A binder for bis(5'-nucleosyl)-tetraphosphatase (symmetrical) from Geobacillus stearothermophilus had to cover a mostly helical surface of mixed character, where aliphatic and aromatic side chains lay close to carboxylates and histidines. Covering the nonpolar parts releases water, while burying a polar group without a partner carries a cost. All structures here were modeled, and every effect on binding is a prediction drawn from them, not a measurement.

Target sequence: MAAIFHDYAKFRPVEEMKQIILAHNMPNDLLAYNSELWHAPVGAYLVQTEVGIDDPDVLDAIRYHTSGRAGMTLLEKIIYLADYIEPGRKFPGVEEVRRLAEEDLDHALLQAVKNTIAFLLEKRQLIYPDTIHAYNSLVREVKGEEKQ

Starting binder, a 94-residue minibinder: NRHLSLAERLRQAQAILQMLRFIMAIKSEARKFARELEKEPEKRREFLRRVRRLLREFAREDMEAIASLDFEKVAELMAKYTKEFFSIKAEIAQ

In silico complex, binder last:
């Protein structure tokens, strides 16, 4: 059991994901971006086709869990955040997000998306448009909450 | 669910992500073994059919356990279906 999980977590078959993305009507521009974004839509495709999970809310939550998007549902927000704060994540800023996640989903998520964008800017890497849309959407939601 | 705390919802989400990783790991191992069966297409077809059925059964039981917050069952299911996978692989290899 441990060997199978180790292989999956450590060695993702980039060429297999690329072929799935090309063959199955995923956004054409996804391949121009970091392959870390590919696992989510490929994963949604595989659980639908190979396993028979057909709930569109579940599939969308899997599909967008690494990029985010504008107007994420509660389930999408929760899966994005769960992936970001997963035990063993060690990147800078994750502990603040874990602390926020105890109290406030939207503030935790805004901080997570902000940290991701800041990292990509620092490394001069491309930012997938949905991630920017997620940031803007969360900023609007958080500001609406603060005016209550 | 409308009665779950944020902590409980996050734990369910982590279990769903773990389920996804398990499915992809089994598929990766199945693909490796299927390549070994390239010259035995009937064995390869039977192997892949049994793996697909295994993953459907796993996902059904795992989603039910996750919905019930039964995370001991989630761990048990992964162990059970790992054993089943290697049993299928061993049977086909004979």
């Amino acid at each position: 059991m441990a060997a199978i999980f180790h292989d999956y977590a450590k060695f993702r078959p980039v060429e297999e994901m690329k072929q799935i993305i090309l063959a199955h009507n995923m956004p054409n521009d996804l391949l121009a971006y970091n392959s870390e974004l590919w696992h989510a839509p490929v994963g949604a495709y595989l659980v639908q086709t190979e396993v028979g999970i057909d709930d569109p809310d579940v599939l969308d939550a899997i599909r967008y869990h690494t990029s985010g998007r504008a107007g994420m549902t509660l389930l999408e927000k929760i899966i994005y955040l769960a992936d970001y704060i997963e035990p063993g994540r060690k990147f800078p800023g994750v502990e603040e997000v874990r602390r926020l996640a105890e109290e406030d989903l939207d503030h935790a998520l805004l901080q997570a998306v902000k940290n991701t964008i800041a990292f990509l800017l620092e490394k001069r890497q491309l930012i997938y448009p949905d991630t920017i849309h997620a940031y803007n959407s969360l900023v609007r939601e958080v500001k609406g909450e603060e005016k209550q | 669910n409308r009665h779950l705390s944020l902590a409980e919802r996050l734990r369910q989400a982590q279990a769903i992500l773990q389920m996804l990783r398990f499915i992809m790991a089994i598929k990766s191992e199945a693909r490796k073994f299927a390549r070994e069966l390239e010259k035995e297409p009937e064995k390869r077809r039977e192997f892949l059919r049994r793996v697909r059925r295994l993953l459907r059964e796993f996902a059904r039981e795992d989603m039910e356990a996750i919905a019930s917050l039964d995370f001991e069952k989630v761990a048990e299911l992964m162990a059970k279906y790992t054993k089943e996978f290697f049993s299928i692989k061993a049977e086909i290899a004979q």

The binder's first helix made most of the contacts, with the second and third contributing at the margins. Each mutant was built on, and compared with, the best design so far, called the parent sequence.

The first mutant carried R9M, in helix 1, where the binder's Arg9 lay against the target's Ile78. Following R9M, the binder was predicted to bind more strongly, and this became the parent sequence. Met9 kept the Ile78 contact, and the binder's Phe86 reached the target's Phe5. A flexible, uncharged side chain probably suited this nonpolar spot better than one ending in a guanidinium group.

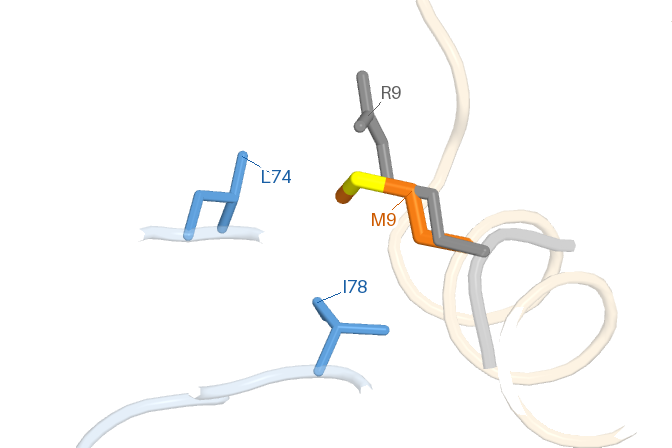
R9M beside the target's Leu74 and Ile78, with the old side chain in gray, the new one in orange and target residues in blue. Each close-up shows one of several predicted models, with close polar atoms joined by dashes; the text follows the consensus of the predictions, so the two can differ.

S28A changed a helix 1 serine that had no stable contact with the target. In the model, it appeared to leave the binder no better or worse at binding, and it was not kept. The backbone of Ala28 formed a hydrogen bond to the target's Tyr8, while the binder's Phe86 left Phe5. The serine hydroxyl seemed to have contributed little.

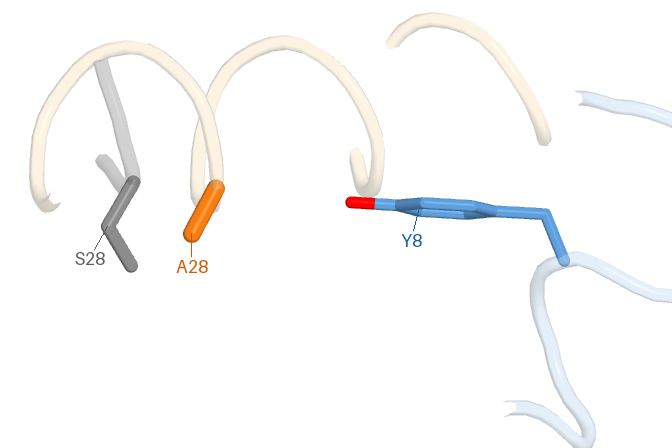
S28A with the target's Tyr8.

R21Q and E29Y were made together in helix 1. The binder's Arg21 had formed salt bridges with the target's Asp83 and Glu86, close to the like charge of Arg89, and Glu29 had grazed the target's Phe5. The predicted consequence for complex formation was a loss. Gln21 only brushed Tyr8, Tyr29 only brushed Ile4, and the binder's Ala25 lost Phe5. Removing the salt bridges was the likeliest cause, although neither mutation was tested alone.

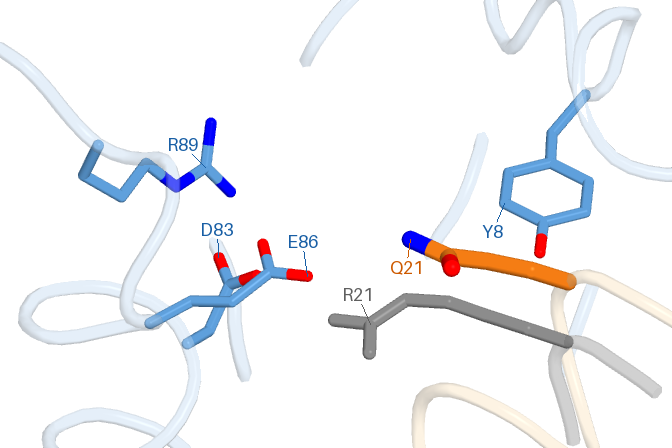
R21Q among the target's Tyr8, Asp83, Glu86 and Arg89.

M9F replaced the methionine resting on the target's Ile78. Its computed effect on binding was unfavorable. Phe9 still touched Ile78, but the binder's Ile16 came away from the target's Ile79. Hydrophobicity alone was apparently not enough here, and a rigid ring may have seated the helix less well than a pliable chain.

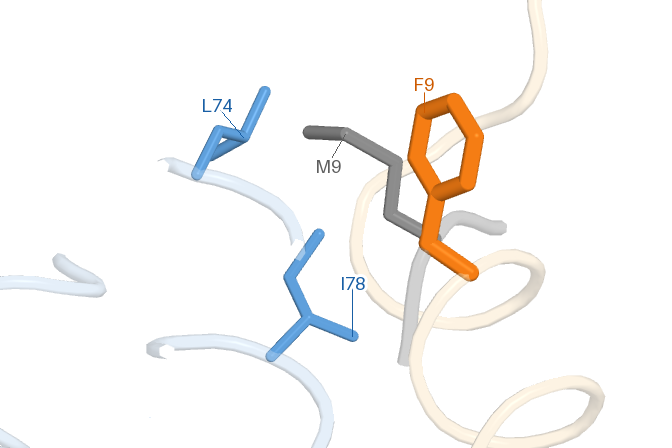
M9F beside the target's Leu74 and Ile78.

L20K and I23Y altered the middle of helix 1, where Leu20 lightly touched the target's Val47 and Ile62, and Ile23 lay on Val51. What the pair produced in the model was weaker binding. Lys20 met Gly43 and Ile62 and hydrogen-bonded to His65, while Tyr23 met Leu46 and Val51 and hydrogen-bonded to Glu50. However, the binder's Leu17 and Lys27 lost their packing against Ala82 and Glu50, respectively. Burying the lysine's charge may have cost more than the new bonds returned, or the tyrosine may have crowded its neighbors.

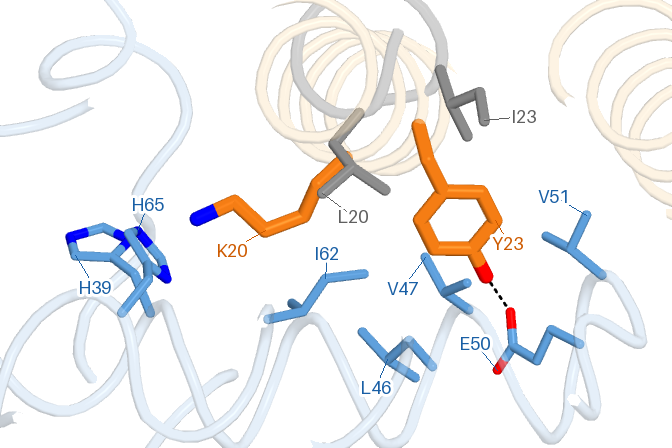
L20K and I23Y with the target's His39, Leu46, Val47, Glu50, Val51, Ile62 and His65.

K27D reversed the charge of a helix 1 lysine that lay against the target's Glu50 and formed a salt bridge with it. The mutation was flagged as having little effect on predicted affinity, and the parent sequence stood. Asp27 put a negative charge near Glu50, the binder's Ile23 gained Val47, and its Phe86 lost Phe5. The salt bridge seemed dispensable, perhaps because water screened these charges.

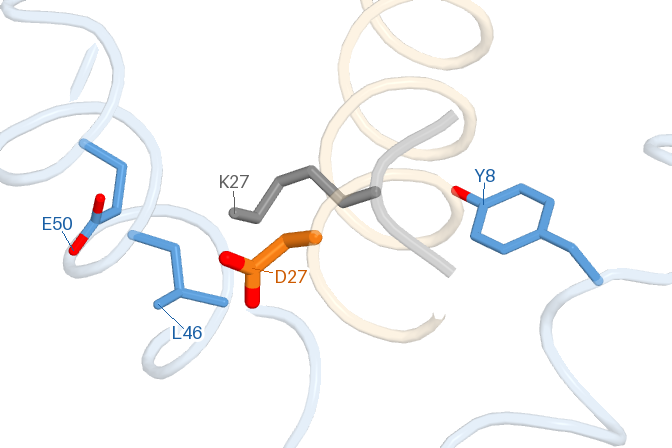
K27D near the target's Tyr8, Leu46 and Glu50.

The next mutant combined A13I in helix 1 with L55F in helix 2. Ala13 had nestled against the target's Ile78 and Ile79, and Leu55 had just reached Val51. Following these mutations, the binder was predicted to bind far more weakly. The model could not place it reliably, so no new contacts could be read. A branched side chain may not have fitted the space that alanine occupied, though the larger Phe55 could also have been responsible.

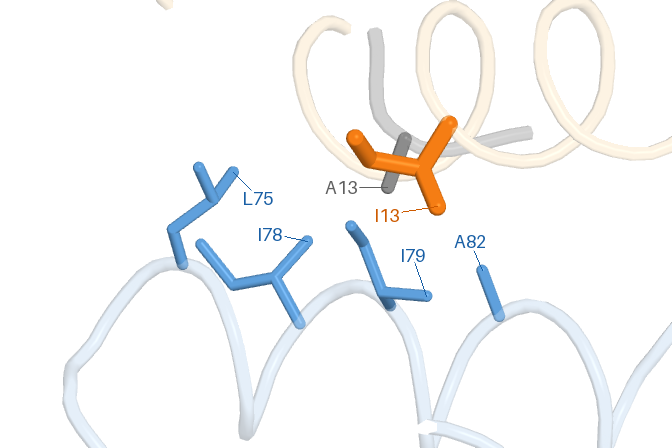
A13I with the target's Leu75, Ile78, Ile79 and Ala82.

K27I and K32A removed two lysines from helix 1. Lys27 had been paired with the target's Glu50, whereas Lys32 had no lasting contact. In the model, the mutations appeared to leave the binder better at binding, and both entered the parent sequence. Ile27 lay against Leu46 and Glu50, and Ala32 stayed clear of the target. Given the indifference to K27D, nonpolar contact plausibly mattered more than charge at position 27, but a contribution from K32A could not be excluded.

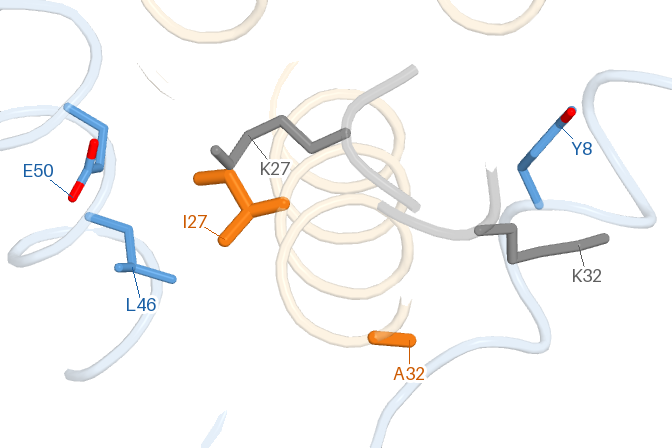
K27I and K32A, drawn with the target's Tyr8, Leu46 and Glu50.

R56D in helix 2 was paired with M78L in helix 3. Arg56 had hydrogen-bonded to the backbone of the target's Glu50 and leaned on Val51, while Met78 had no consistent contact. For complex formation, the computed consequence was a loss. Asp56 scarcely reached Val51 and Leu78 made no regular contact, although the binder's Leu10 gained Ile78 and its Arg52 bonded to the backbone of Thr49. Aspartate was probably too short, and it cannot donate a hydrogen bond to a carbonyl.

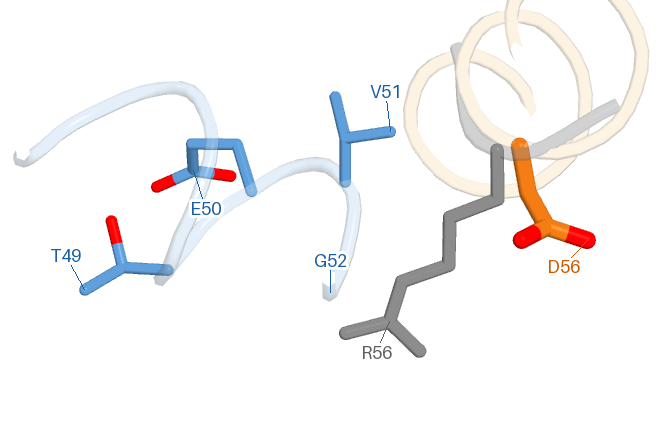
R56D near the target's Thr49, Glu50, Val51 and Gly52.

M19R and R56S changed a helix 1 methionine without steady target contacts and the same arginine beside Glu50 and Val51. The pair was predicted to be unfavorable for binding. Neither new residue engaged the target, though the binder's Gln14 gained a hydrogen bond to the backbone of Ala82. A short residue at position 56 had again given up Val51, a plausible cause, but Arg19 may have had its own cost.

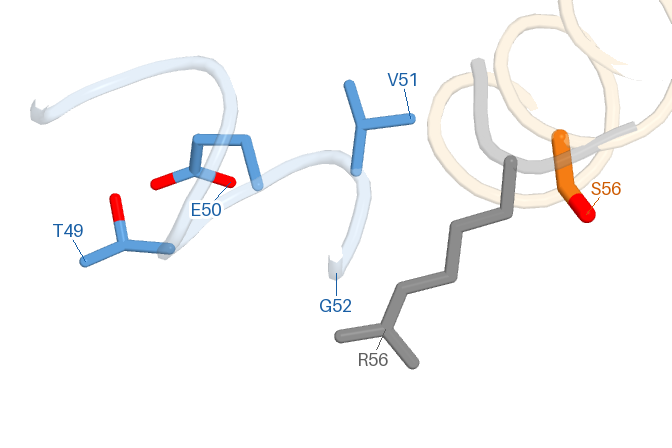
R56S near the target's Thr49, Glu50, Val51 and Gly52.

L20S and E29P both fell in helix 1. In this parent sequence, Leu20 touched the target's Gly43 and Ile62, and Glu29 touched Tyr8. What they produced was weaker predicted binding. Ser20 retained only Ile62, and Pro29 met Phe11. New contacts appeared with the target's Met1, Glu16 and Ile53, but the binder's Leu6 lost Leu105 and its Leu17 lost Ala82. Serine probably underfilled its site, and proline, which lacks a backbone NH, may have distorted the helix.

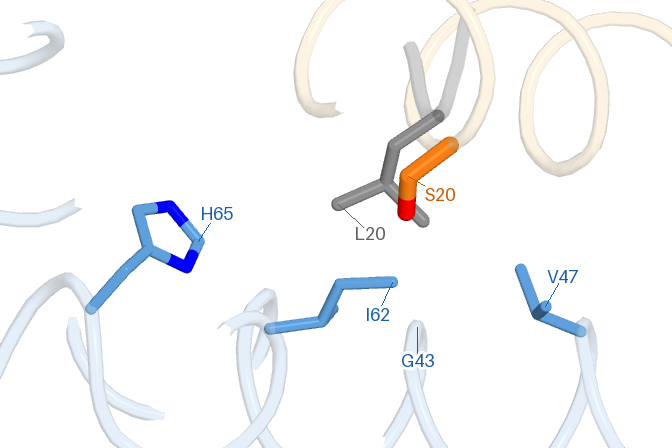
L20S among the target's Gly43, Val47, Ile62 and His65.

L10F and M24T changed two nonpolar residues of helix 1. Leu10 had rested on the target's Leu81 and Ala82, and Met24 on His39, Gly43 and Leu46. The mutant was flagged for a predicted affinity loss. Phe10 added Ile78, but Thr24 made no steady contact. The binder gained contacts with Leu74 and Ile53, while its Leu6 lost Leu105 and its Gln14 lost Ala82. Vacating the methionine's site likely hurt, and the ring may also have displaced the start of the helix.

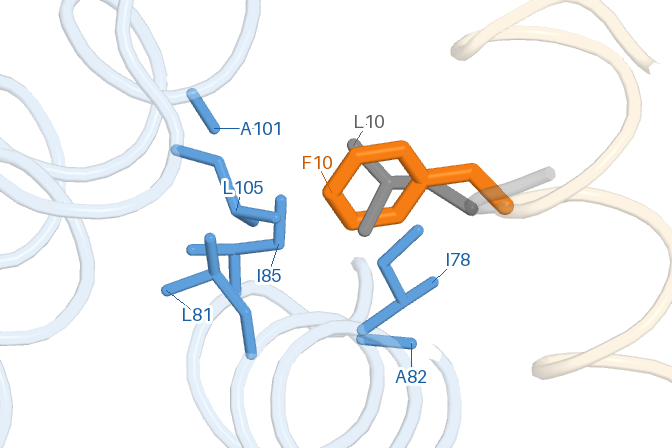
L10F with the target's Ile78, Leu81, Ala82, Ile85, Ala101 and Leu105.

R56K was combined with F86R in helix 3. Arg56 had contacted the target's Val51 and Glu50 backbone, and Phe86 had touched Tyr8. Following both mutations, the binder was expected to bind about as strongly as before, and the parent sequence was retained. Lys56 kept Val51 without the hydrogen bond, and Arg86 made no stable contact. Neither that bond nor the aromatic contact seemed essential.

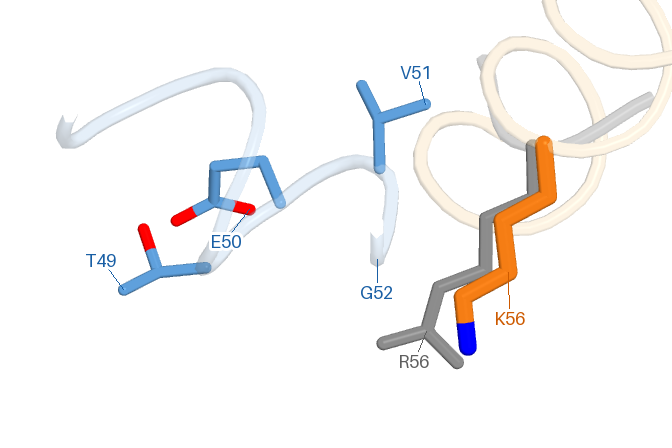
R56K near the target's Thr49, Glu50, Val51 and Gly52.

R56Q and F86D replaced the same two binder residues, again starting from their contacts with Glu50, Val51 and Tyr8. In the model, binding appeared no better or worse, so neither was kept. Gln56 lay on Val51, Asp86 did not engage, and the binder's Leu10 gained Ile78. Position 56 apparently needed reach more than positive charge, while position 86 tolerated either charge.

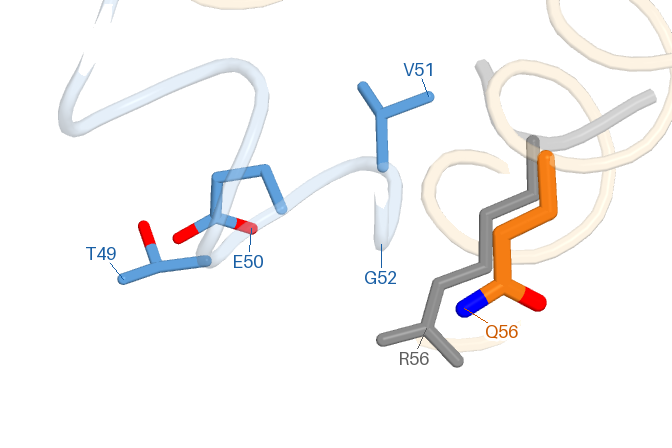
R56Q near the target's Thr49, Glu50, Val51 and Gly52.

A13G and L20Y came together in helix 1, where Ala13 sat against the target's Ile78 and Ile79, and Leu20 against Gly43 and Ile62. The predicted consequence for complex formation was a gain, and this mutant became the parent sequence. Tyr20 lay against Gly43, Val47, Ile62 and His65 and hydrogen-bonded to His39, including its backbone. Gly13 only skimmed Ile78, Ile79 and Ala82, while the binder's Leu10 gained Ile78 and its Ala59 gained Ile53. Unlike lysine or serine, tyrosine could fill the site without a charge and still satisfy a polar partner. Glycine may have let the helix settle closer, but the two effects were not separated.

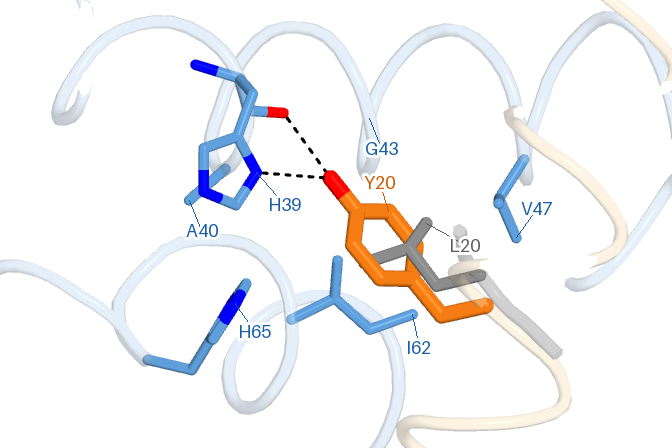
L20Y among the target's His39, Ala40, Gly43, Val47, Ile62 and His65.

L10M and R56I changed Leu10, which touched the target's Ile78, Leu81 and Ala82, and Arg56, which touched Val51. The computed effect on binding was unfavorable. Both new residues kept those partners, so their own contacts did not explain the result. Elsewhere the binder's Ile23 gained Val47, but Leu6, Leu17 and Glu29 lost the target's Leu105, His65 and Tyr8, respectively, suggesting a shift along helix 1.

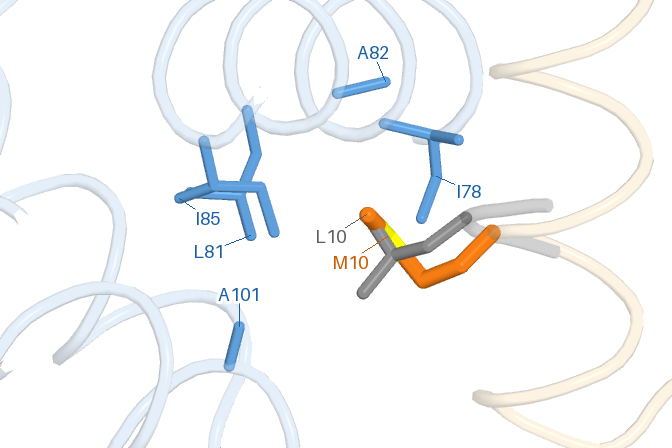
L10M with the target's Ile78, Leu81, Ala82, Ile85 and Ala101.

R52K changed a helix 2 arginine that formed a salt bridge with the target's Glu50. What it produced was essentially unaltered predicted binding, and it was not adopted. Lys52 lay against Glu50 and hydrogen-bonded to the backbone of Thr49, while the binder's Phe22 and Ala25 lost Phe5 and its Glu29 lost Tyr8. Either long, basic residue seemed adequate here.

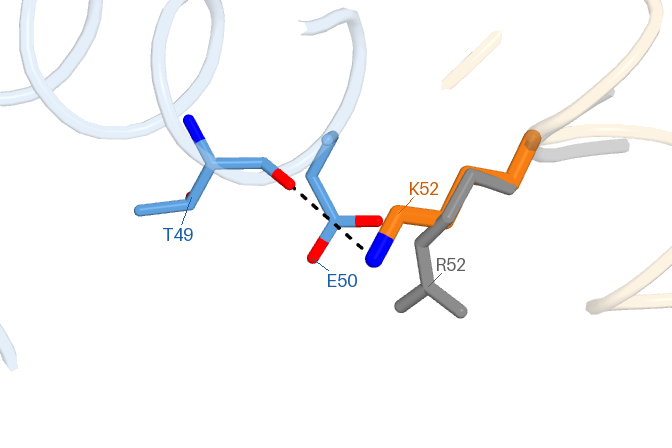
R52K beside the target's Thr49 and Glu50.

The best design overall carried R9M, A13G, L20Y, K27I and K32A. It was predicted to bind far better than the starting binder, with a confidently modeled interface.

Final sequence: NRHLSLAEMLRQGQAILQMYRFIMAIISEARAFARELEKEPEKRREFLRRVRRLLREFAREDMEAIASLDFEKVAELMAKYTKEFFSIKAEIAQ

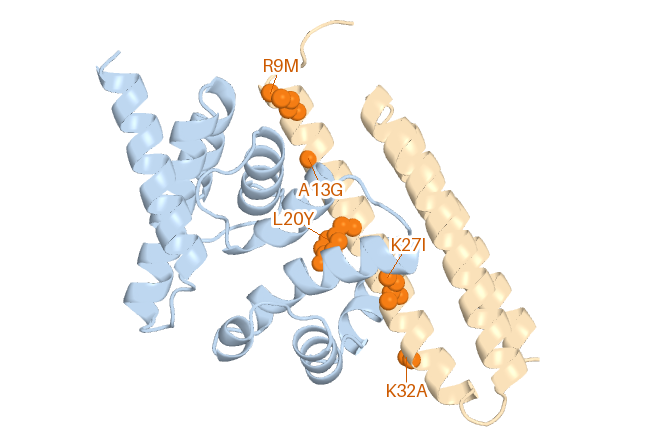
The final complex, with the target in pale blue, the binder in pale orange and side chains that differ from the start as orange spheres.

The predictions for this target favored an interface carried by helix 1. At one end, they favored binder leucines at positions 6, 10 and 17 and a flexible methionine at 9, covering the target's Ile78, Ile79, Leu81, Ala82 and Leu105, with a very small residue at 13. In the middle, they favored Tyr20 bonded to the target's His39, Arg21 paired with Asp83 and Glu86, Met24 against Gly43 and Leu46, and a nonpolar residue at 27 beside Glu50. Binder position 56 did best with a long, polar side chain reaching Val51, while 28, 52 and 86 tolerated the changes tried.

The predictions disfavored a ring at binder position 9. With less certainty, because these mutations came in pairs, they also argued against bulk at 13, replacing Leu10 or Arg21, lysine or serine at 20, a short residue at 24, proline at 29, and short or branched side chains at 56.